# Fitting an antibody to an anti-sigma factor antagonist

The target is an anti-sigma factor antagonist from Cyanophyceae, possibly just one domain of the protein. The binder is an antibody Fv.

Target sequence: MALAQLFGFLGCIMFVPYRIFRPTTRILSSTSAPDILHWVTQSLEANVACLLLDLQDVMFMDSSGLGALVIASKRVSKVGGRLALCSLSGQARMAVEMSSLDTILEIYDTPQDFLQLFSNQDSAPSPHHDGFFS

Starting design: VH: EVQLLESGGGLVQPGGSLRLSCAASGFTFSSNAMSWVRQAPGKGLEWVSAINSDGDSTYYADSVKGRFTISRDNSKNTLYLQMNSLRAEDTAVYYCAKSKYDGPIFDFWGQGTLVTVSS VL: DIQMTQSPSSLSASVGDRVTITCRASQSVPFKLNWYQQKPGKAPKLLIYAADSLESGVPSRFSGSGSGTDFTLTISSLQPEDFATYYCQQDFNLPLTFGQGTKVEIK

Here is the predicted structure of the unmutated complex.
Amino acid sequence: MALAQLFGFLGCIMFVPYRIFRPTTRILSSTSAPDILHWVTQSLEANVACLLLDLQDVMFMDSSGLGALVIASKRVSKVGGRLALCSLSGQARMAVEMSSLDTILEIYDTPQDFLQLFSNQDSAPSPHHDGFFS
Amino acid sequence: EVQLLESGGGLVQPGGSLRLSCAASGFTFSSNAMSWVRQAPGKGLEWVSAINSDGDSTYYADSVKGRFTISRDNSKNTLYLQMNSLRAEDTAVYYCAKSKYDGPIFDFWGQGTLVTVSS
Amino acid sequence: DIQMTQSPSSLSASVGDRVTITCRASQSVPFKLNWYQQKPGKAPKLLIYAADSLESGVPSRFSGSGSGTDFTLTISSLQPEDFATYYCQQDFNLPLTFGQGTKVEIK
């Protein structure tokens, strides 16, 4: 990742700390989407607005799952934060690409690619890792 | 009720220095990131610098890096911009801008202070 | 740097007209797009944030839409007090960048 891109994510850098959520569901749909939206809302209420969804375990998404990602991204943007996704693969990645949501969602290959945003700061943000089973 | 009042602008020769101040009131200053945004006469808006709520992280446009220093004193509710090695292209109205929430959405702006750099 | 390009650079319209201003980003900025109004001799005023969210106290005739690279500010029924220059601004990456402005003149 180029150094200029690391400095390009100032919104996260200005408003530490950040959080990562790794839903354990295999399917992101109407039954699992509320867990993501709830986590986003709780994070924003705690003044954490730099958020990463690690979708490593998600193998399938339907339209409800895709809609939830858009809703989540817009909620975070409304408070000046950012929401990123990572570890998309298989049908889940294709669903995002076929809906053209890859043009309006921030996506990384791995959690480490996201974390590199913070590697060159004088005062790195404090990590706050939220992992729970849905 | 949010108020931001810039001061310290004036006429200065190239290579000179000025220090701008922005007095804040009507909100919890220590909870908000702040920015300086400038506007050259008859031109558009240009972001200059930002500082996080604690003052631990500072950011600069390439055009001012190494010459300008942003700082804040949360006990005095005041934002500063130290401008050194001034150039003609730095001539602008300088606005103090408050971030809304956690991002650089500028929901309140001061009235601006004019900096003129001229021989 | 993410360049923001507004269209048109200026326009004239009559009171009551629907006015549309567009803003294009040189790369995707998801929903991180804000709109400001600036009247002559005054500081900018936030109108729309996060692409489509109306700032408190801003009249409902203002609306925003778009995502990714293409954004629109709409004034549904232009009023005399809407004579101003309008700027879009992305808050996705540093440096924070503004469009060049769109001057709206009332005729």

Numbering is sequential along each chain. H: marks heavy-chain residues, L: marks light-chain residues, and target residues have no prefix.

The site includes a largely hydrophobic loop from F7 to F15, a helical face from V70 to V79, the following G80, G81 and R82, and a patch around T103, I104 and E106.

All structures and outcomes here are computed, not measured, with each effect taken from a model's assessment of the predicted interface. Every round edits the running best, initially the starting design, and is compared with it.

## The light chain and the helix

Round 1 combines H:D56N, L:S28A and L:D52Y, and predicted affinity decreases sharply. In the starting design, H:D56 hydrogen-bonds to S123 through its backbone, L:S28 hydrogen-bonds to the T103 backbone, and L:D52 forms a salt bridge with K74. Alanine has no hydroxyl and tyrosine no charge, so either could be costly, but the variant cannot be placed reliably enough to tell.

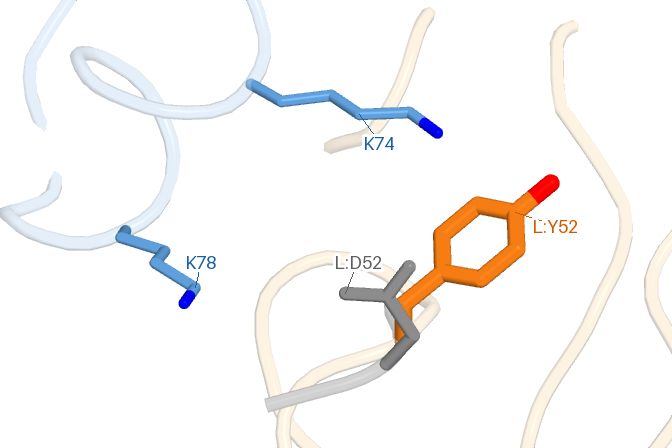
L:D52Y is shown near K74 and K78, with the old side chain gray, the new one orange and target residues blue. The close-ups each come from a single predicted structure, whose polar contacts are dashed; some don't hold up in repeat predictions, and the text doesn't count them.

Round 2 makes L:F31T and L:A50Q, with a large decrease in predicted affinity. In the running best, L:F31 lies across V70, S73 and K74, while L:A50 fits against S77 and K78. Threonine may cover too little of the helix, or glutamine may crowd it. No dependable binding mode emerges to settle the question.

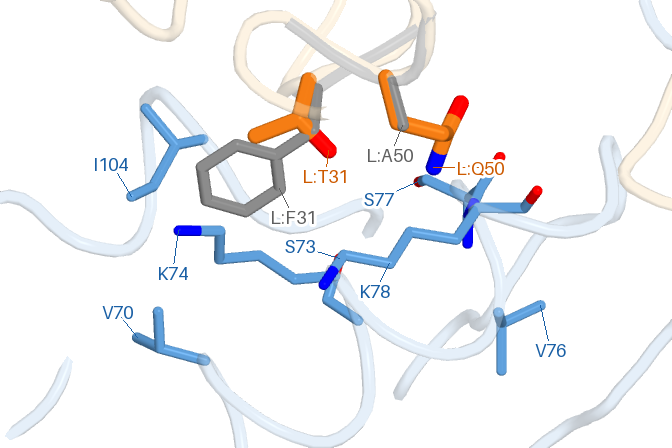
L:F31T and L:A50Q are overlaid on the earlier pose beside V70, S73, K74, S77 and K78.

## CDR-H3 and the surrounding loops

Round 3 brings H:D102N and L:P30G, and predicted affinity increases. H:D102 rested on the target's A49 and shared a backbone hydrogen bond with V79, whereas the asparagine only grazes M14 and V79. The glycine keeps little of the proline's contact with I104. These thinner contacts do not explain the gain, though the binder shifts and may settle better overall. Both edits enter the running best.

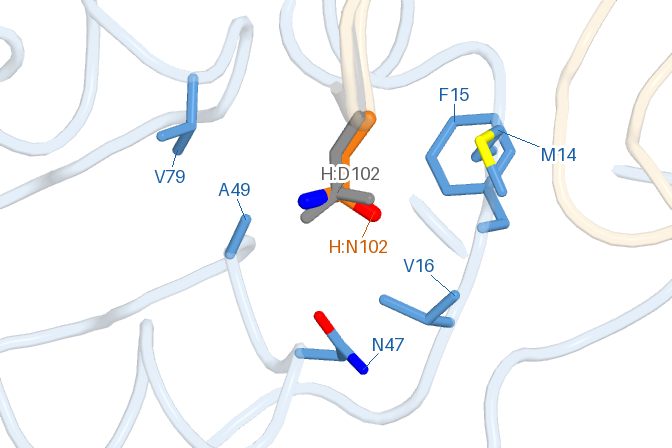
H:D102N is shown with M14, F15, A49 and V79 of the target.

Round 4, H:A33G with L:F92L, leaves predicted affinity about the same. The pose moves, and H:33 trades packing on M14 for a slight touch of F9. Leucine at L:92 leans on R82 instead of E106 and keeps the backbone hydrogen bond to R82, which suggests that an aromatic ring is not essential here. Neither edit is kept.

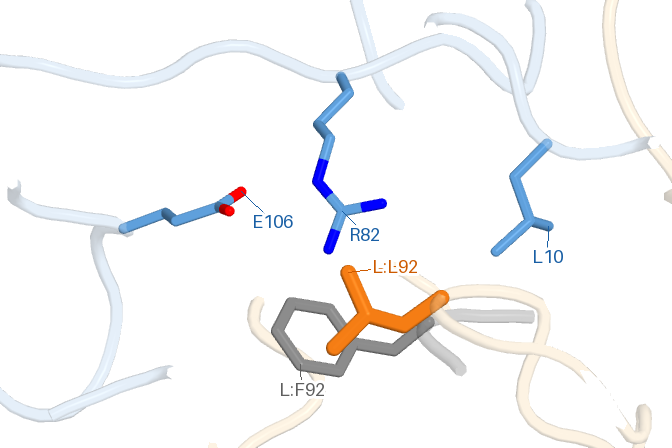
L:F92L is shown beside L10, R82 and E106.

In round 5, H:D56L and L:F31N decrease predicted affinity steeply, and the complex becomes uncertain. H:D56 was only brushing S123, while the L:F31 ring had extended its reach to I104. Putting a small polar amide on that partly hydrophobic surface is the likelier cause, although the edits are not tested apart.

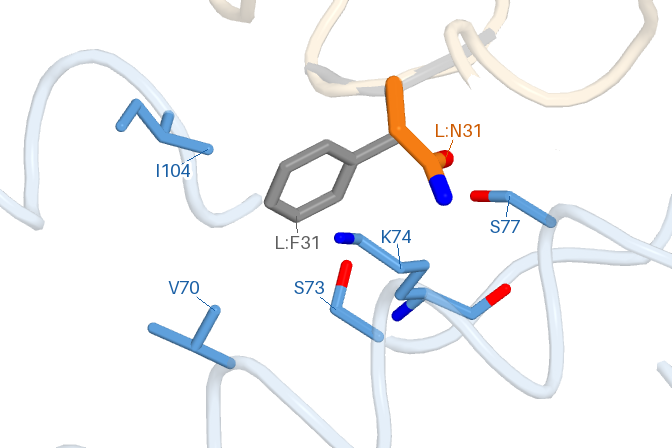
L:F31N is overlaid on the earlier pose among V70, S73, K74 and I104.

Round 6 joins H:N32Y, H:Y101L and H:P104G, and the result is an increase in predicted affinity. H:32 makes no lasting target contact before or after. Tyrosine at H:101 covered K78 and V79, and leucine keeps V79, a natural aliphatic partner. H:104 loses its faint contact with I13, but glycine may let the loop relax. The binder repositions, bringing L:N93 against G8. All three edits carry forward, with the credit undivided.

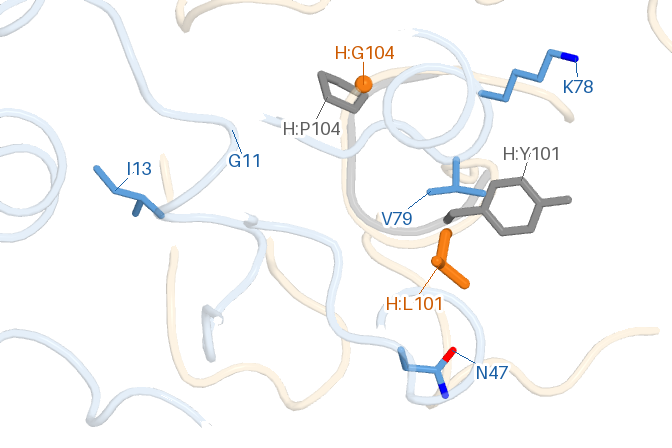
H:Y101L and H:P104G are shown near I13, K78 and V79.

## CDR-H3 and CDR-L3 along the hydrophobic loop

With H:K100V and L:L94V in round 7, predicted affinity increases. The lysine hovered at the edge of K78, a like charge, whereas its valine replacement packs on V79. At L:94, leucine skimmed G8 and L10, and the shorter valine nestles against G11 and C12. The pose shifts and L:N93 loosens from G8, but the closer nonpolar fit plausibly outweighs that. This variant becomes the running best.

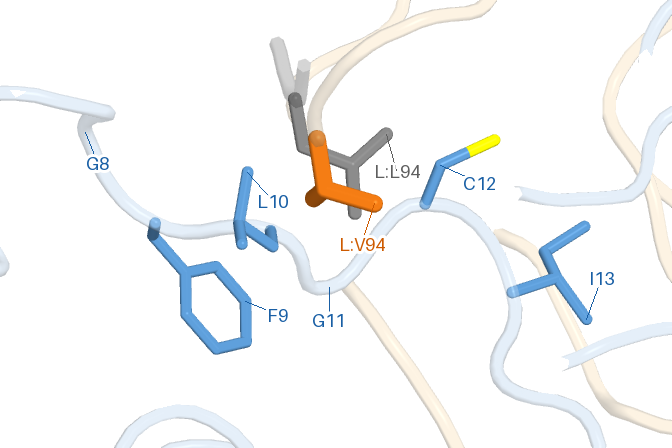
L:L94V is shown along the target loop from G8 to I13.

Round 8 introduces H:S99D and L:N93D, and predicted affinity decreases greatly. H:99 loses its slight contact with I13. L:93, previously loose along the loop, now presses on F9 and L10 and hydrogen-bonds to the L10 backbone. L:V94 gains I13, but L:F92 loses its bond to R82. That loss, or the cost of putting carboxylates near hydrophobic residues, may outweigh the new contacts.

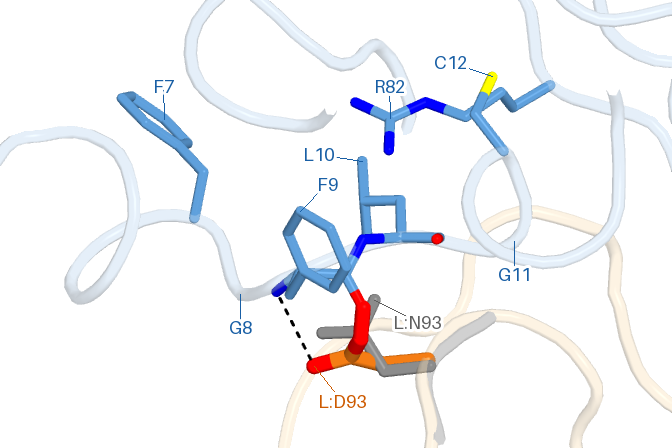
L:N93D is shown with F9, L10 and R82.

## Around K78, V79 and G80

Round 9 pairs H:N102F with L:Y49R, for essentially no change in predicted affinity. H:102 leaves F15 to pack on the target's N47, A49, V79 and G80, adding a backbone hydrogen bond with V79. The arginine keeps the tyrosine's contact with K78 and also bonds to its backbone. As the binder moves, however, H:L101 loses V79, while H:I105 and L:K32 lose G80. Gains and losses appear to cancel, and the running best stays.

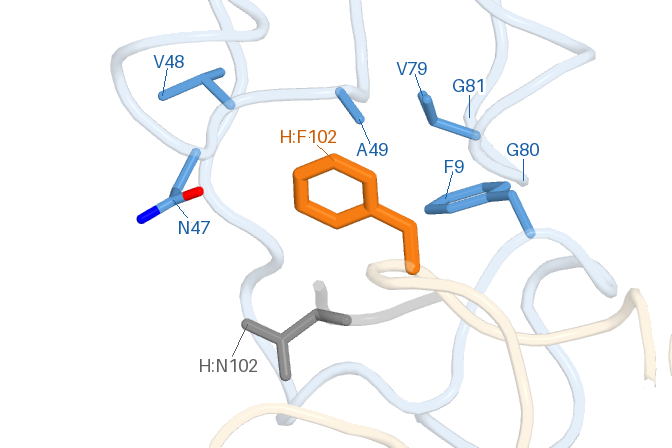
H:N102F is shown among N47, A49, V79 and G80 of the target.

## The edges and center of the site

For round 10, the edits are H:S57G, H:G103K and L:S28R, and the decrease in predicted affinity is large. H:S57 was marginal to S123, H:G103 lay lightly against I13, F15 and G80, and L:S28 bonded to the T103 backbone. Long, charged side chains may not fit at the latter two positions, but without a trustworthy pose this remains a guess.

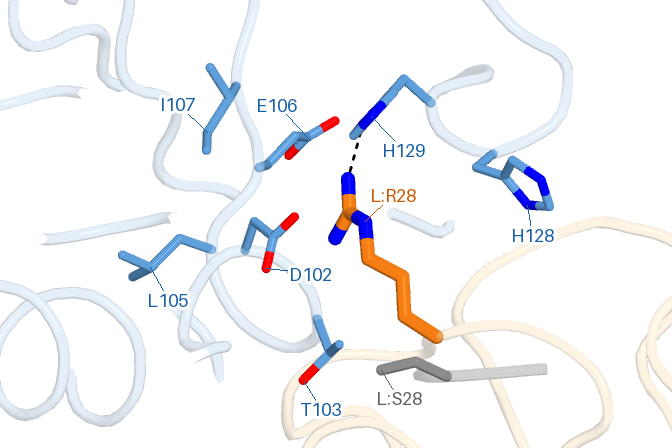
L:S28R is shown near T103, L105 and E106 of the target.

Round 11 tests H:S99I, L:D91M and L:V94Q together, and predicted affinity decreases heavily. The model finds no convincing arrangement. H:S99 had only a glancing contact with I13, as did L:D91 with C12 and G80, yet both could help shape their loops. Polar glutamine may also suit G11 and C12 less well than valine does.

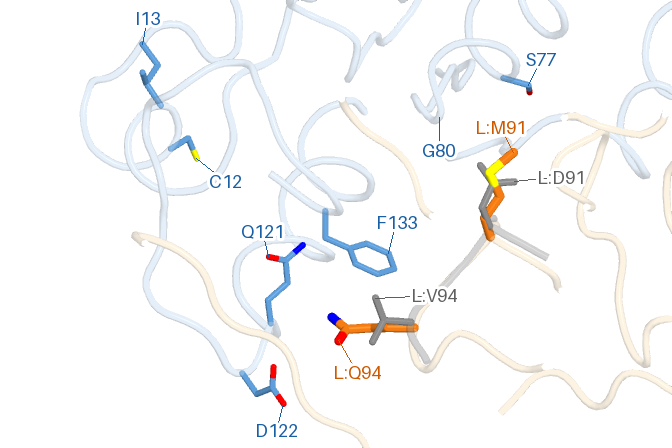
L:V94Q and L:D91M are shown with C12, I13, S77 and G80.

Round 12 makes H:N102W and H:I105L, giving a steep decrease in predicted affinity. Tryptophan leaves F15 and spreads over the target's M14, N47, A49, V79 and G80. The pose shifts, H:105 slips from G80 to the fringe of K78, and H:L101 loses V79. Round 9 absorbed similar losses, so they cannot be the whole explanation. The larger ring or the altered branching at H:105 may add strain.

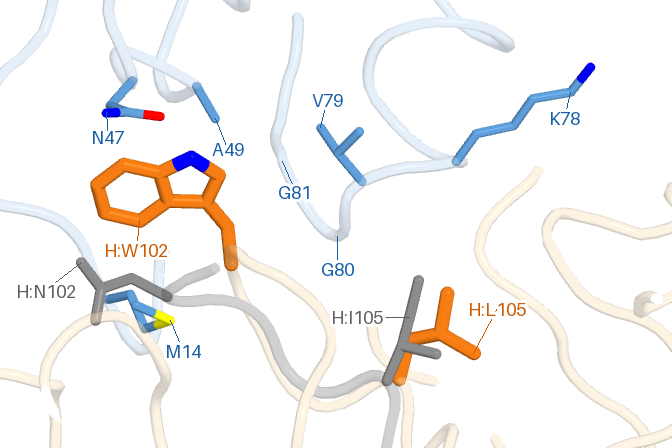
H:N102W and H:I105L are shown near M14, K78, V79 and G80.

## Light-chain loops and the tip of CDR-H3

In round 13, L:D52Y returns alongside L:F92S, and predicted affinity decreases sharply, leaving no reliable complex. Tyrosine cannot preserve the salt bridge to K74. Serine could still offer its backbone to R82, but lacks the bulk with which phenylalanine covered E106 and leucine covered R82. Either change could be responsible.

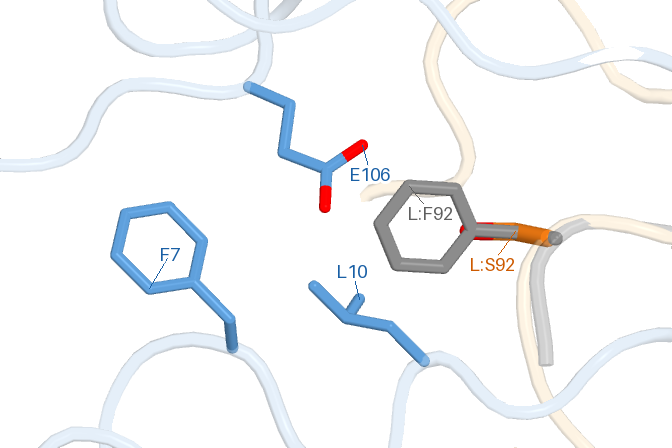
L:F92S is overlaid on the earlier pose near F7, L10 and E106.

H:L101A and H:G103P make up round 14, where predicted affinity decreases by a wide margin. Leucine packed on F15 and V79, but alanine scarcely reaches V79. Proline turns the glycine's light contacts into packing on I13 and M14. H:Y59 also gains Q121, and H:N102 gains G80 and a backbone bond with V79. Lost hydrophobic bulk or a stiffened loop may cost more than these additions return.

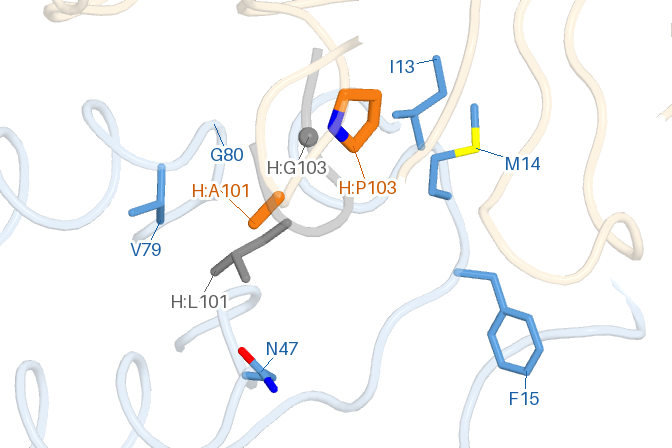
H:G103P and H:L101A are shown with I13, M14, F15 and V79.

Round 15 applies L:S28L and L:F31V, and a large decrease in predicted affinity follows, with the placement unresolved. Leucine has no hydroxyl for T103. Valine is hydrophobic but probably too short to span V70, S73, K74 and I104 as the ring did.

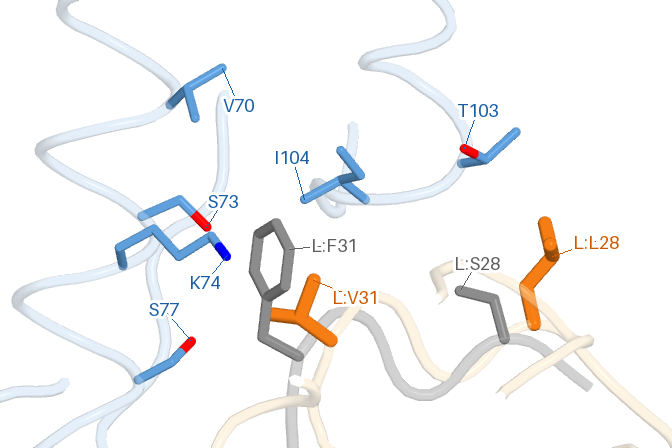
L:F31V and L:S28L are overlaid on the earlier pose beside V70, S73, K74, T103 and I104.

## What the target wants

The best design overall comes from round 7. It carries H:N32Y, H:K100V, H:Y101L, H:D102N, H:P104G, L:P30G and L:L94V. Its modelled interface is confident, and its predicted affinity is far above that of the start.

Final design: VH: EVQLLESGGGLVQPGGSLRLSCAASGFTFSSYAMSWVRQAPGKGLEWVSAINSDGDSTYYADSVKGRFTISRDNSKNTLYLQMNSLRAEDTAVYYCAKSVLNGGIFDFWGQGTLVTVSS VL: DIQMTQSPSSLSASVGDRVTITCRASQSVGFKLNWYQQKPGKAPKLLIYAADSLESGVPSRFSGSGSGTDFTLTISSLQPEDFATYYCQQDFNVPLTFGQGTKVEIK

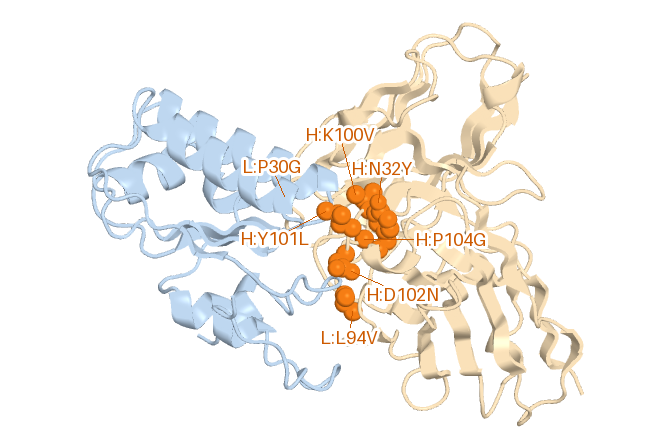
The final complex shows the target in pale blue, the binder in pale orange and the changed side chains as orange spheres.

On the helix, the predictions favor a broad ring at L:31, a small residue at L:50 and an acid at L:52 facing K74. They also favor keeping the hydrogen bonds from L:S28 to T103, L:K32 to G80 and G81, and the backbone of a bulky hydrophobic L:92 to R82.

Around V79, G80 and the hydrophobic loop, they favor aliphatic side chains: H:V100, H:L101, H:I105 and L:V94. H:N102 rests on F15, while H:A33, H:A50 and H:Y59 surround I13.

The predictions argue against shrinking L:31 or H:101, removing the charge at L:52, replacing L:S28 or H:G103, and adding acids beside the hydrophobic loop. Since edits always come in groups, these are tendencies rather than isolated effects. New contacts alone are a poor guide, because predicted affinity can decrease even as they form.